# Editing a minibinder against antibiotic biosynthesis monooxygenase

The target is antibiotic biosynthesis monooxygenase.

Target sequence: MILVGPRIASTGGMFQISLRMMARPNRSLEAIEALRSIRIAARMDRGFIEGRIYQEAGNPDAICFEQDWSSEPELKSHIRSSCFTDLLMLMETSPVAPILEIHSVIDLFGMKYIEAIRYSER

Starting binder sequence: ETAAEAKLFERLLPSASTLTSPEDRALYEKNRDKYVEFYVDHMRKGKAEGLSLDDTKIPLLANKRAAEKAMGLTRKVKAVFSETLRKAFRAQ

Predicted structure:
Amino acid sequence: MILVGPRIASTGGMFQISLRMMARPNRSLEAIEALRSIRIAARMDRGFIEGRIYQEAGNPDAICFEQDWSSEPELKSHIRSSCFTDLLMLMETSPVAPILEIHSVIDLFGMKYIEAIRYSER
Amino acid sequence: ETAAEAKLFERLLPSASTLTSPEDRALYEKNRDKYVEFYVDHMRKGKAEGLSLDDTKIPLLANKRAAEKAMGLTRKVKAVFSETLRKAFRAQ
């Protein structure tokens, strides 16, 4: 029998934007500053939960920007906003085709899920 | 050439009547020339440094929030200028 750990409380339709892009050579710091500005503007929109800006270890031109939104209507409103237009302009500068994904989050599981699987040996 | 860049941006600007609030229309008219200058200054600097269009766009986007804050722009006026910027870059 496999035990599945309890779900972390569902956020009831949480949505996530995930952008992966490459900064142009020697422009990663300015690209990050543009993303910080976009995040500041997005933080003012209703439904914003969090925004995370990452660079790949050993490859600072590889940039990821993730945003968590509390609902689909609020995400749609953000997509229509000026700061999202700025995000589109930035990602269009990527020398490698950017990847932009929208994720609908159904279930979140935490460490207890892992523990349940590891302790249910056969 | 900065005159051609200004004319391009100005052609792409919508009428102030696309803004329903008199306050937004007044703010738009007050700041439209400054916004043209903001665009043109970045295009001119990029050309002087031999930058590609994409390499010119990134410093502009990094500076955009500060410029708009200095102009005191509302959300709706920012949206008009951001859409115009995107169109201007695509028209290059």

All the structures and outcomes described here are computed predictions, and none is an experimental measurement.

## Mutant 1: p.Pro59Gln

Q: How should p.Pro59Gln, in the binder's helix 3, rank against the starting sequence in binding the target?

A: Above it, by prediction. Pro59 rests against target Glu30, whereas Gln59 only grazes target Arg27 and Glu30. Binder Asp55 gains a salt bridge to target Arg27, while binder Asp54 loses one to target Arg24. The benefit may come from removing a proline, which tends to strain a helix. This mutant becomes the parent sequence, the base for further edits.

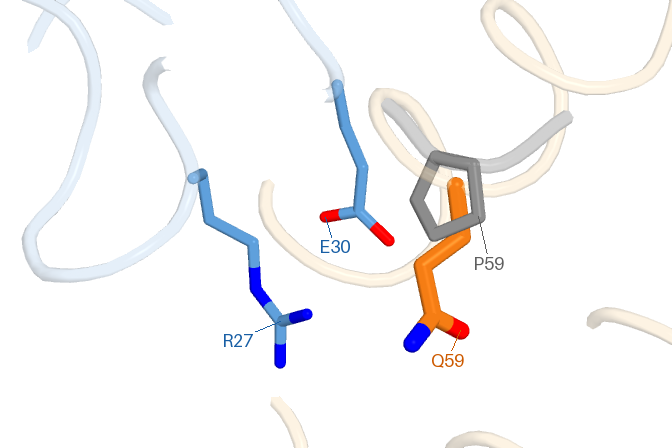
The p.Pro59Gln edit, with the old side chain gray, the new one orange, and target Arg27 and Glu30 blue. These views use one predicted model apiece and draw its polar contacts as dashes; the discussion ignores those that don't recur across predictions.

## Mutant 2: p.Lys64Ile and p.Glu83Asp

Q: Do p.Lys64Ile in helix 3 and p.Glu83Asp in helix 4 give better affinity than the parent sequence has?

A: No, far poorer predicted affinity. Ile64 still touches target Asp86 but cannot form the lysine's salt bridge, and binder Glu68 now lies near that same negative charge. Asp83 keeps the hydrogen bond to target Thr85. The lost charge pair is a plausible cause, though this mutant alone cannot separate the edits. Neither is kept.

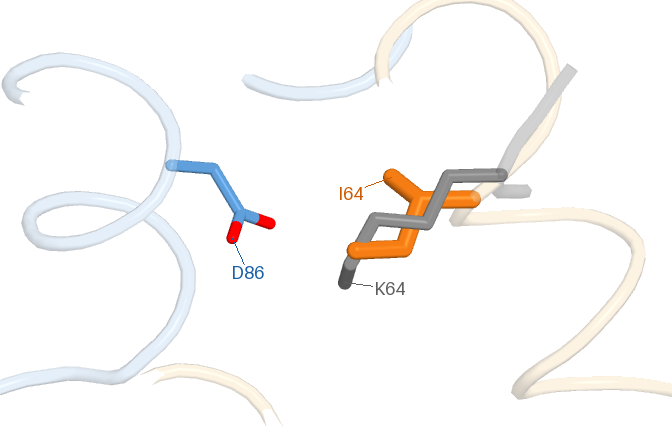
The p.Lys64Ile edit beside target Asp86.

## Mutant 3: p.Asp54Leu and p.Leu61Asp

Q: With p.Asp54Leu and p.Leu61Asp, both in helix 3, does the binder hold more tightly or more loosely than the parent sequence?

A: Far more loosely, the prediction says, so both are dropped. In the parent sequence, Asp54 lies against target Arg24 and Thr93, and Leu61 against target Met89 and Leu90. The mutant cannot be placed reliably, so its contacts are unknown. Burying a charge against those two hydrophobic residues is probably costly, but either edit could contribute.

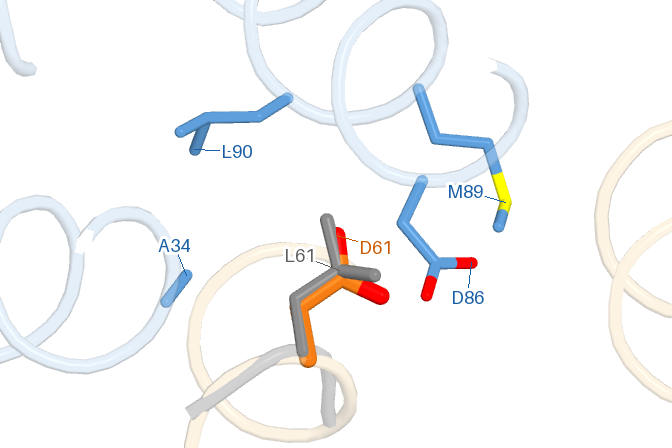
The p.Leu61Asp edit laid onto the earlier pose, with target Ala34, Asp86, Met89 and Leu90.

## Mutant 4: p.Ala79Gln and p.Arg86Asn

Q: Do p.Ala79Gln and p.Arg86Asn, both in helix 4, represent an improvement in binding?

A: Yes, a predicted improvement. Ala79 hardly reaches target Ser82, while the longer Gln79 lies against it and hydrogen-bonds to its backbone. Asn86 gives up the arginine's contact with target Leu88 and salt bridge to target Glu92, but still meets target Thr85 and Met89. The new hydrogen bond may outweigh those losses, although the credit cannot be divided. Both edits join p.Pro59Gln in the parent sequence.

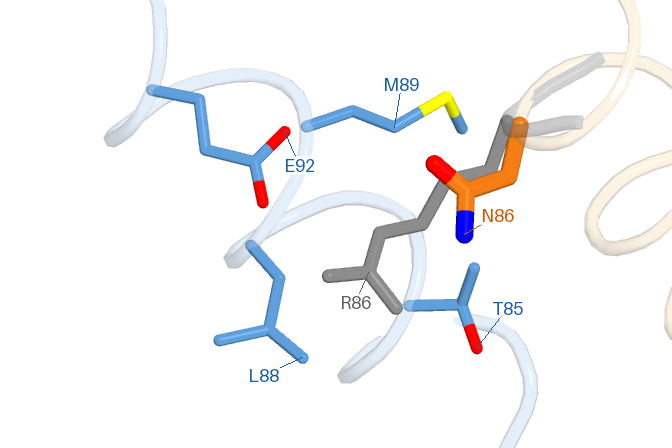
The p.Arg86Asn edit with target Thr85, Leu88, Met89 and Glu92.

## Mutant 5: p.Arg65Glu and p.Glu83Ala

Q: Where does a mutant with p.Arg65Glu in helix 3 and p.Glu83Ala in helix 4 rank against the parent sequence?

A: Below it in predicted binding, and it is set aside. Glu65 touches target Ser37 and Ile40 as the arginine does. Ala83 cannot hydrogen-bond to target Thr85, and binder Lys57 loses its hydrogen bond to the backbone of target Met89. The missing bonds, the reversed charge or both could be responsible.

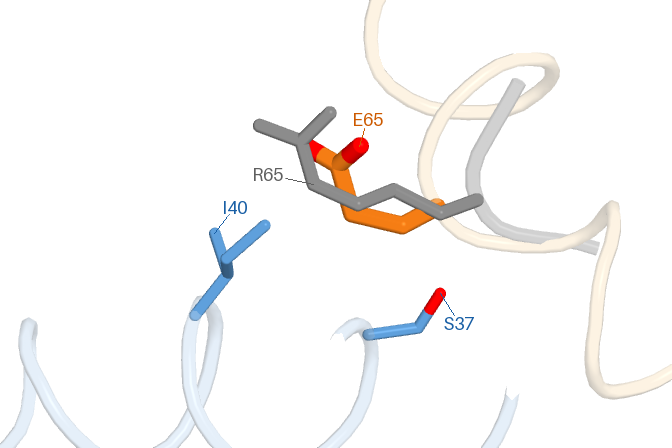
The p.Arg65Glu edit with target Ser37 and Ile40.

## Mutant 6: p.Glu83Leu

Q: Does p.Glu83Leu give better affinity than the parent sequence has?

A: No, much poorer computed affinity. Leu83 only brushes target Thr85, where the glutamate makes a hydrogen bond, and binder Lys57 again loses its bond to target Met89. This spot on helix 4 seems to prefer a polar or acidic group to a hydrophobic one. Glu83 stays.

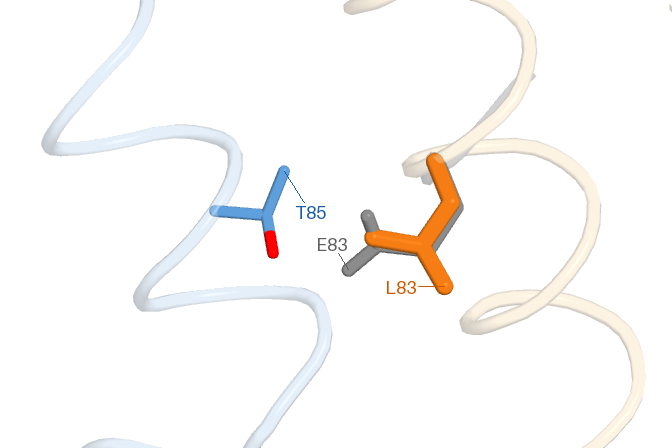
The p.Glu83Leu edit beside target Thr85.

## Mutant 7: p.Arg65Glu and p.Leu85Ala

Q: Would you expect tighter or looser binding from p.Arg65Glu together with p.Leu85Ala?

A: Looser than the parent sequence, as modelled, so neither is kept. Glu65 still meets target Ser37 and Ile40. In helix 4, Ala85 scarcely reaches target Met89, which the leucine covers. Binder Phe89 picks up contact with that methionine, while binder Lys57 loses its bond there. Thinner hydrophobic cover may matter, as may the charge reversal.

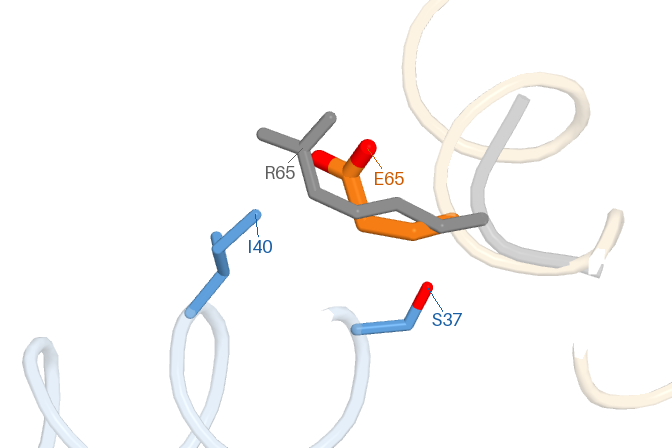
The p.Arg65Glu edit beside target Ser37 and Ile40.

## Mutant 8: p.Gln59Glu and p.Arg65Pro

Q: Are p.Gln59Glu and p.Arg65Pro, both in helix 3, an improvement in binding?

A: No, a large predicted regression. Glu59 forms a salt bridge with target Arg27 but also approaches the like charge of target Glu30. Pro65 keeps contact with target Ser37 and loses target Ile40. Repulsion, reduced packing and a proline within a helix are all possible costs. The parent sequence stands.

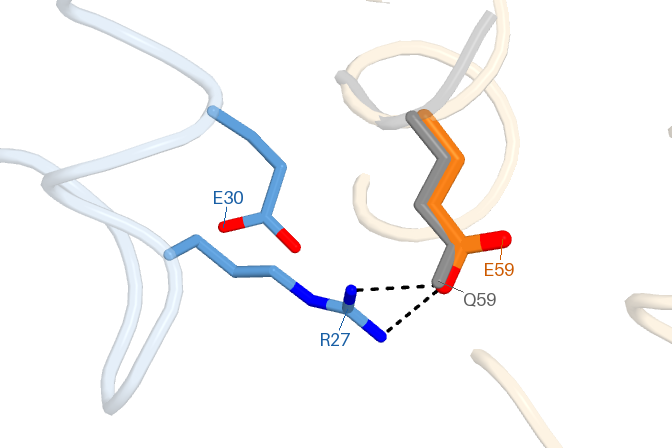
The p.Gln59Glu edit with target Arg27 and Glu30.

## Mutant 9: p.Ser52Asp and p.Asp55Tyr

Q: How should p.Ser52Asp, in a loop, plus p.Asp55Tyr, in helix 3, rank against the parent sequence?

A: Below it in computed binding, and both are discarded. Asp52 replaces the serine's hydrogen bond to target Arg24 with a salt bridge, and binder Asp54 gains one too. Tyr55 still leans on target Arg24 and Arg27 but loses the salt bridges to both. An acid that reaches both arginines may be worth more than extra acids around one.

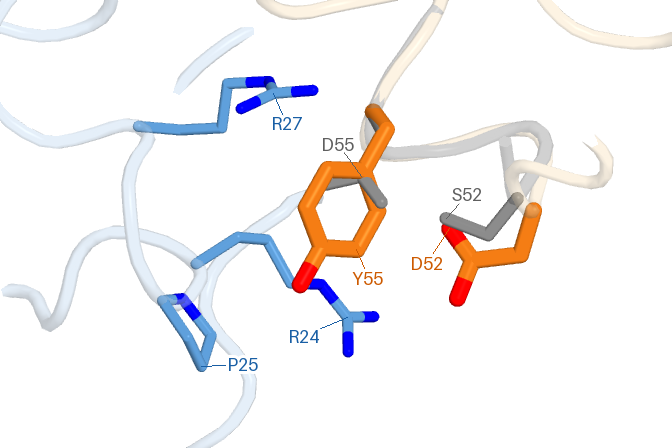
The p.Asp55Tyr and p.Ser52Asp edits with target Arg24, Pro25 and Arg27.

## Mutant 10: p.Lys57Ala

Q: Does p.Lys57Ala, in helix 3, give the binder better affinity?

A: No, poorer predicted affinity than the parent sequence. Lys57 lies along target Met89 and Thr93, hydrogen-bonds to the methionine's backbone and forms a salt bridge with target Glu92. Ala57 retains only a faint touch on target Thr93. Both the lysine's reach and its charged tip appear useful, and it stays.

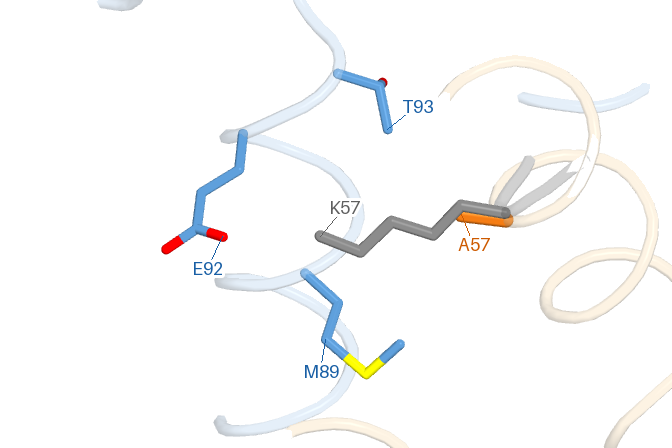
The p.Lys57Ala edit with target Met89, Glu92 and Thr93.

## Mutant 11: p.Ile58Val

Q: Does p.Ile58Val, in helix 3, make binding tighter or looser?

A: Neither; it is predicted to bind about as well as the parent sequence. One carbon smaller, Val58 keeps contact with target Glu30 and Thr93 but no longer reaches target Arg24 and Arg27. Those contacts may be dispensable, or offset by a new salt bridge from binder Asp54 to target Arg24. Ile58 is retained.

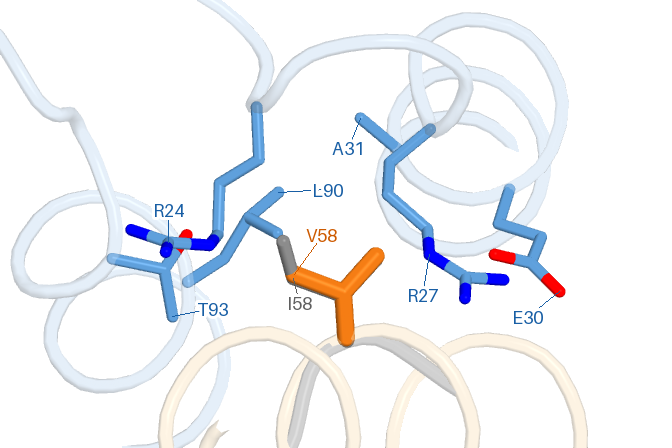
The p.Ile58Val edit with target Arg24, Arg27, Glu30, Ala31, Leu90 and Thr93.

## Mutant 12: p.Glu5Asp

Q: Does p.Glu5Asp, in helix 1, represent an improvement?

A: No; predicted binding is neither better nor worse. Neither acid makes a lasting contact with the target, and the charge is unchanged, which probably explains the indifference. The edit is not carried forward.

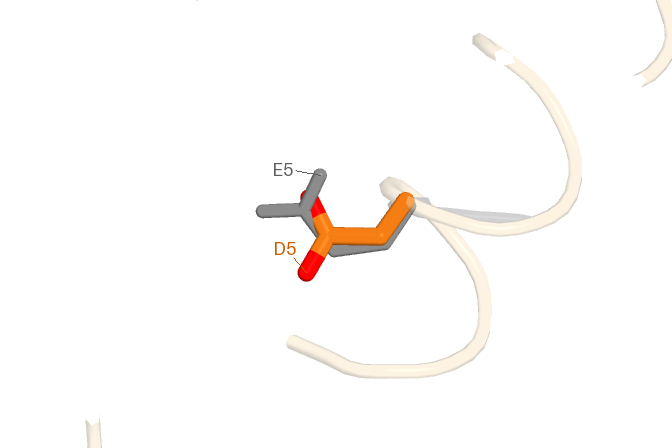
The p.Glu5Asp edit, with no target residue near enough to draw.

## Mutant 13: p.Glu83Asp

Q: How should p.Glu83Asp alone rank against the parent sequence?

A: Level with it in modelled binding, so Glu83 remains. The shorter Asp83 only skims target Thr85, without the hydrogen bond. Since leucine also loses that bond and fares far worse, polarity or charge may matter more than the bond itself. This result also points to p.Lys64Ile as the likely cost in mutant 2, although the parent sequence has since changed.

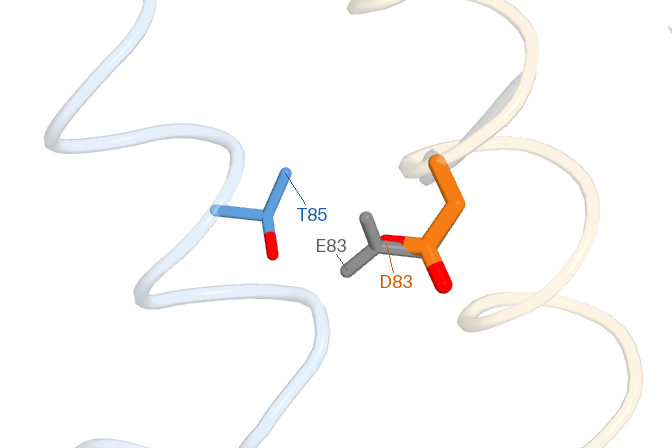
The p.Glu83Asp edit beside target Thr85.

## Mutant 14: p.Lys64Arg

Q: Does p.Lys64Arg, in helix 3, give better affinity than the parent sequence has?

A: No, far poorer affinity is predicted. Arg64 keeps the salt bridge to target Asp86 but no longer nestles against it. Binder Leu61 also loses that aspartate, and binder Ser82 loses its packing against target Ser82 and Thr85. Despite a new hydrogen bond from binder Arg75 to the backbone of target Ala41, the bulkier group seems to disturb a close fit. The edit is dropped.

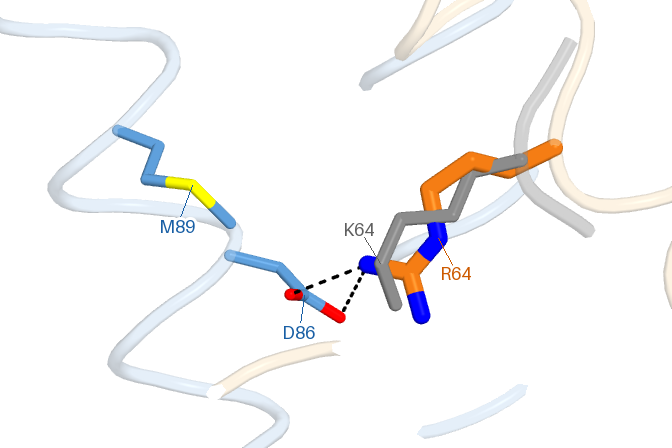
The p.Lys64Arg edit with target Asp86 and Met89.

## Mutant 15: p.Lys64Ala

Q: Would you say p.Lys64Ala binds more tightly or more loosely than the parent sequence?

A: Much more loosely, by prediction. Ala64 loses both the salt bridge and the packing with target Asp86. Isoleucine offers only the packing and arginine only the bridge, so the site apparently needs both together. Lys64, which supplies them, stays.

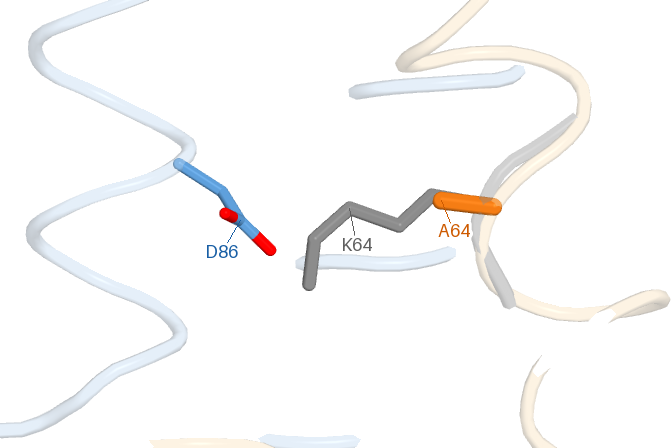
The p.Lys64Ala edit beside target Asp86.

## Mutant 16: p.Arg75Phe

Q: Is p.Arg75Phe, in helix 4, an improvement in binding?

A: No, a large computed regression. Arg75 forms a salt bridge with target Asp45, whereas Phe75 finds no stable partner. The binder shifts on the target, and binder Lys57 loses its bond to target Met89. The charge pair may help hold the binder in position. Arg75 is kept.

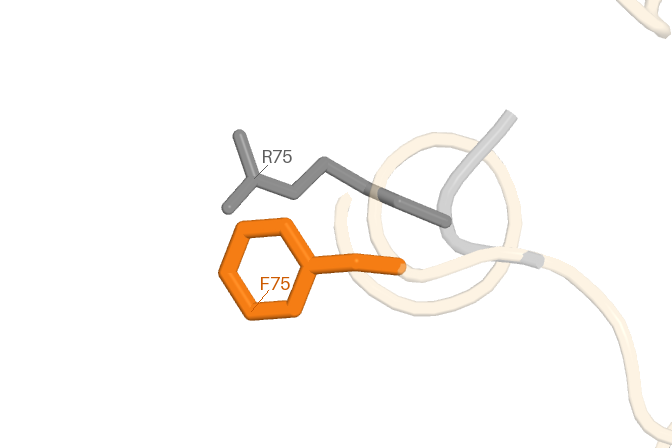
The p.Arg75Phe edit, with the old binder laid onto the new pose and no target residue near enough to draw.

## Mutant 17: p.Ala62Gln and p.Arg65Asn

Q: Where do p.Ala62Gln and p.Arg65Asn, together in helix 3, rank against the parent sequence?

A: Far below it in predicted binding, and neither is adopted. Gln62 touches target Glu30 and Glu33 as the alanine does, while Asn65 hardly reaches target Ser37 and Ile40. Binder Ile58 also loses contact with target Arg27. Crowding at binder position 62 or lost packing at 65 could explain the drop.

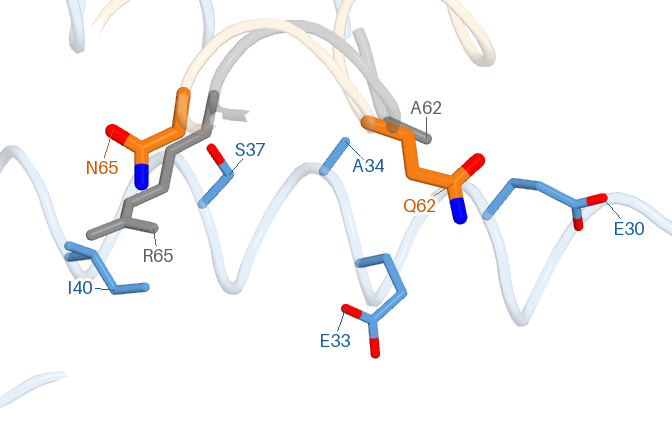
The p.Ala62Gln and p.Arg65Asn edits with target Glu30, Glu33, Ala34, Ser37 and Ile40.

## Mutant 18: p.Arg65Met

Q: Does p.Arg65Met give better affinity than the parent sequence has?

A: No, about equal predicted affinity. Met65 lies against target Ser37 and Ile40 just as the arginine does. This suggests that the position uses a long carbon chain and does not require a positive charge. The parent sequence keeps Arg65.

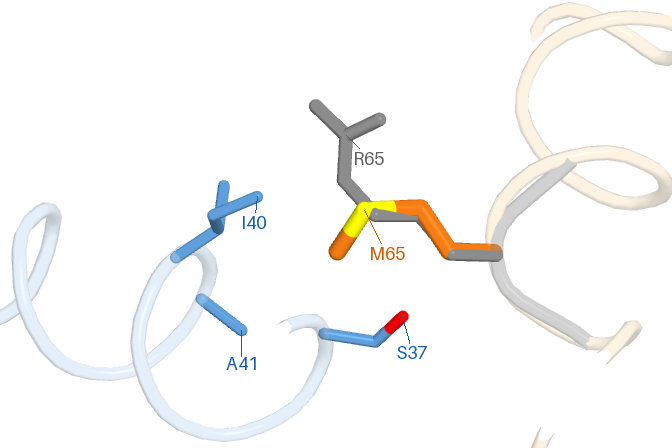
The p.Arg65Met edit with target Ser37, Ile40 and Ala41.

## Mutant 19: p.Lys57His

Q: Does p.Lys57His bind the target more tightly or more loosely than the parent sequence?

A: Far more loosely, as modelled. His57 only grazes target Thr93 and loses the lysine's ties to target Met89 and Glu92. Binder Leu61 also loses contact with target Asp86. A shorter, mostly neutral ring probably cannot stand in for lysine, though the contacts do not fully explain why it fares worse than alanine. Lys57 stays.

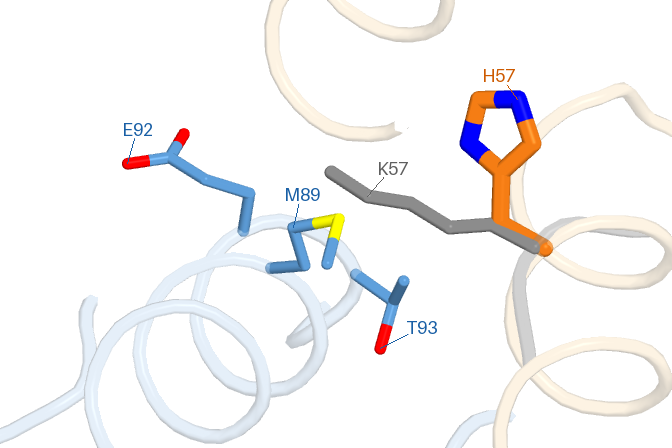
The p.Lys57His edit with target Met89, Glu92 and Thr93.

## The resulting design

The best design overall is mutant 4, which carries p.Pro59Gln, p.Ala79Gln and p.Arg86Asn. It is predicted to bind far better than the starting sequence, and its interface is modelled with confidence.

Final binder sequence: ETAAEAKLFERLLPSASTLTSPEDRALYEKNRDKYVEFYVDHMRKGKAEGLSLDDTKIQLLANKRAAEKAMGLTRKVKQVFSETLNKAFRAQ

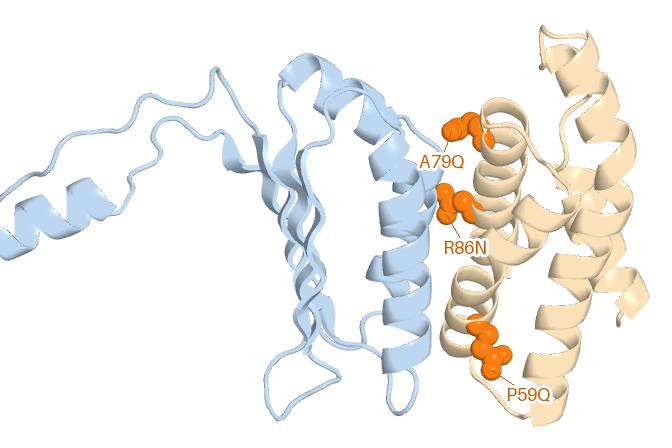
The whole final complex, with the target pale blue, the binder pale orange and the side chains that differ from the start as orange spheres.

## What this target wants from a binder

The predictions favor an interface carried by binder helices 3 and 4, with hydrophobic contact surrounded by well-placed charges. Binder Leu61 and Leu85 cover target Met89, and keeping them large and nonpolar looks prudent, although each is changed only alongside another edit. The clearest preferences are for binder Lys57 at target Met89 and Glu92, binder Lys64 at target Asp86, and binder Arg75 at target Asp45. Binder Asp55, facing target Arg24 and Arg27, also seems useful.

Elsewhere on the binder, the predictions favor glutamine over proline at 59, Gln79 together with Asn86, an acid of either length at 83, and a long side chain such as arginine or methionine at 65. Position 58 accepts isoleucine or valine.

They argue against leucine at 83, phenylalanine at 75, and replacing either lysine, even with arginine at 64. Less directly, the paired edits warn against a charge at 61 and against glutamate, proline or asparagine at 65.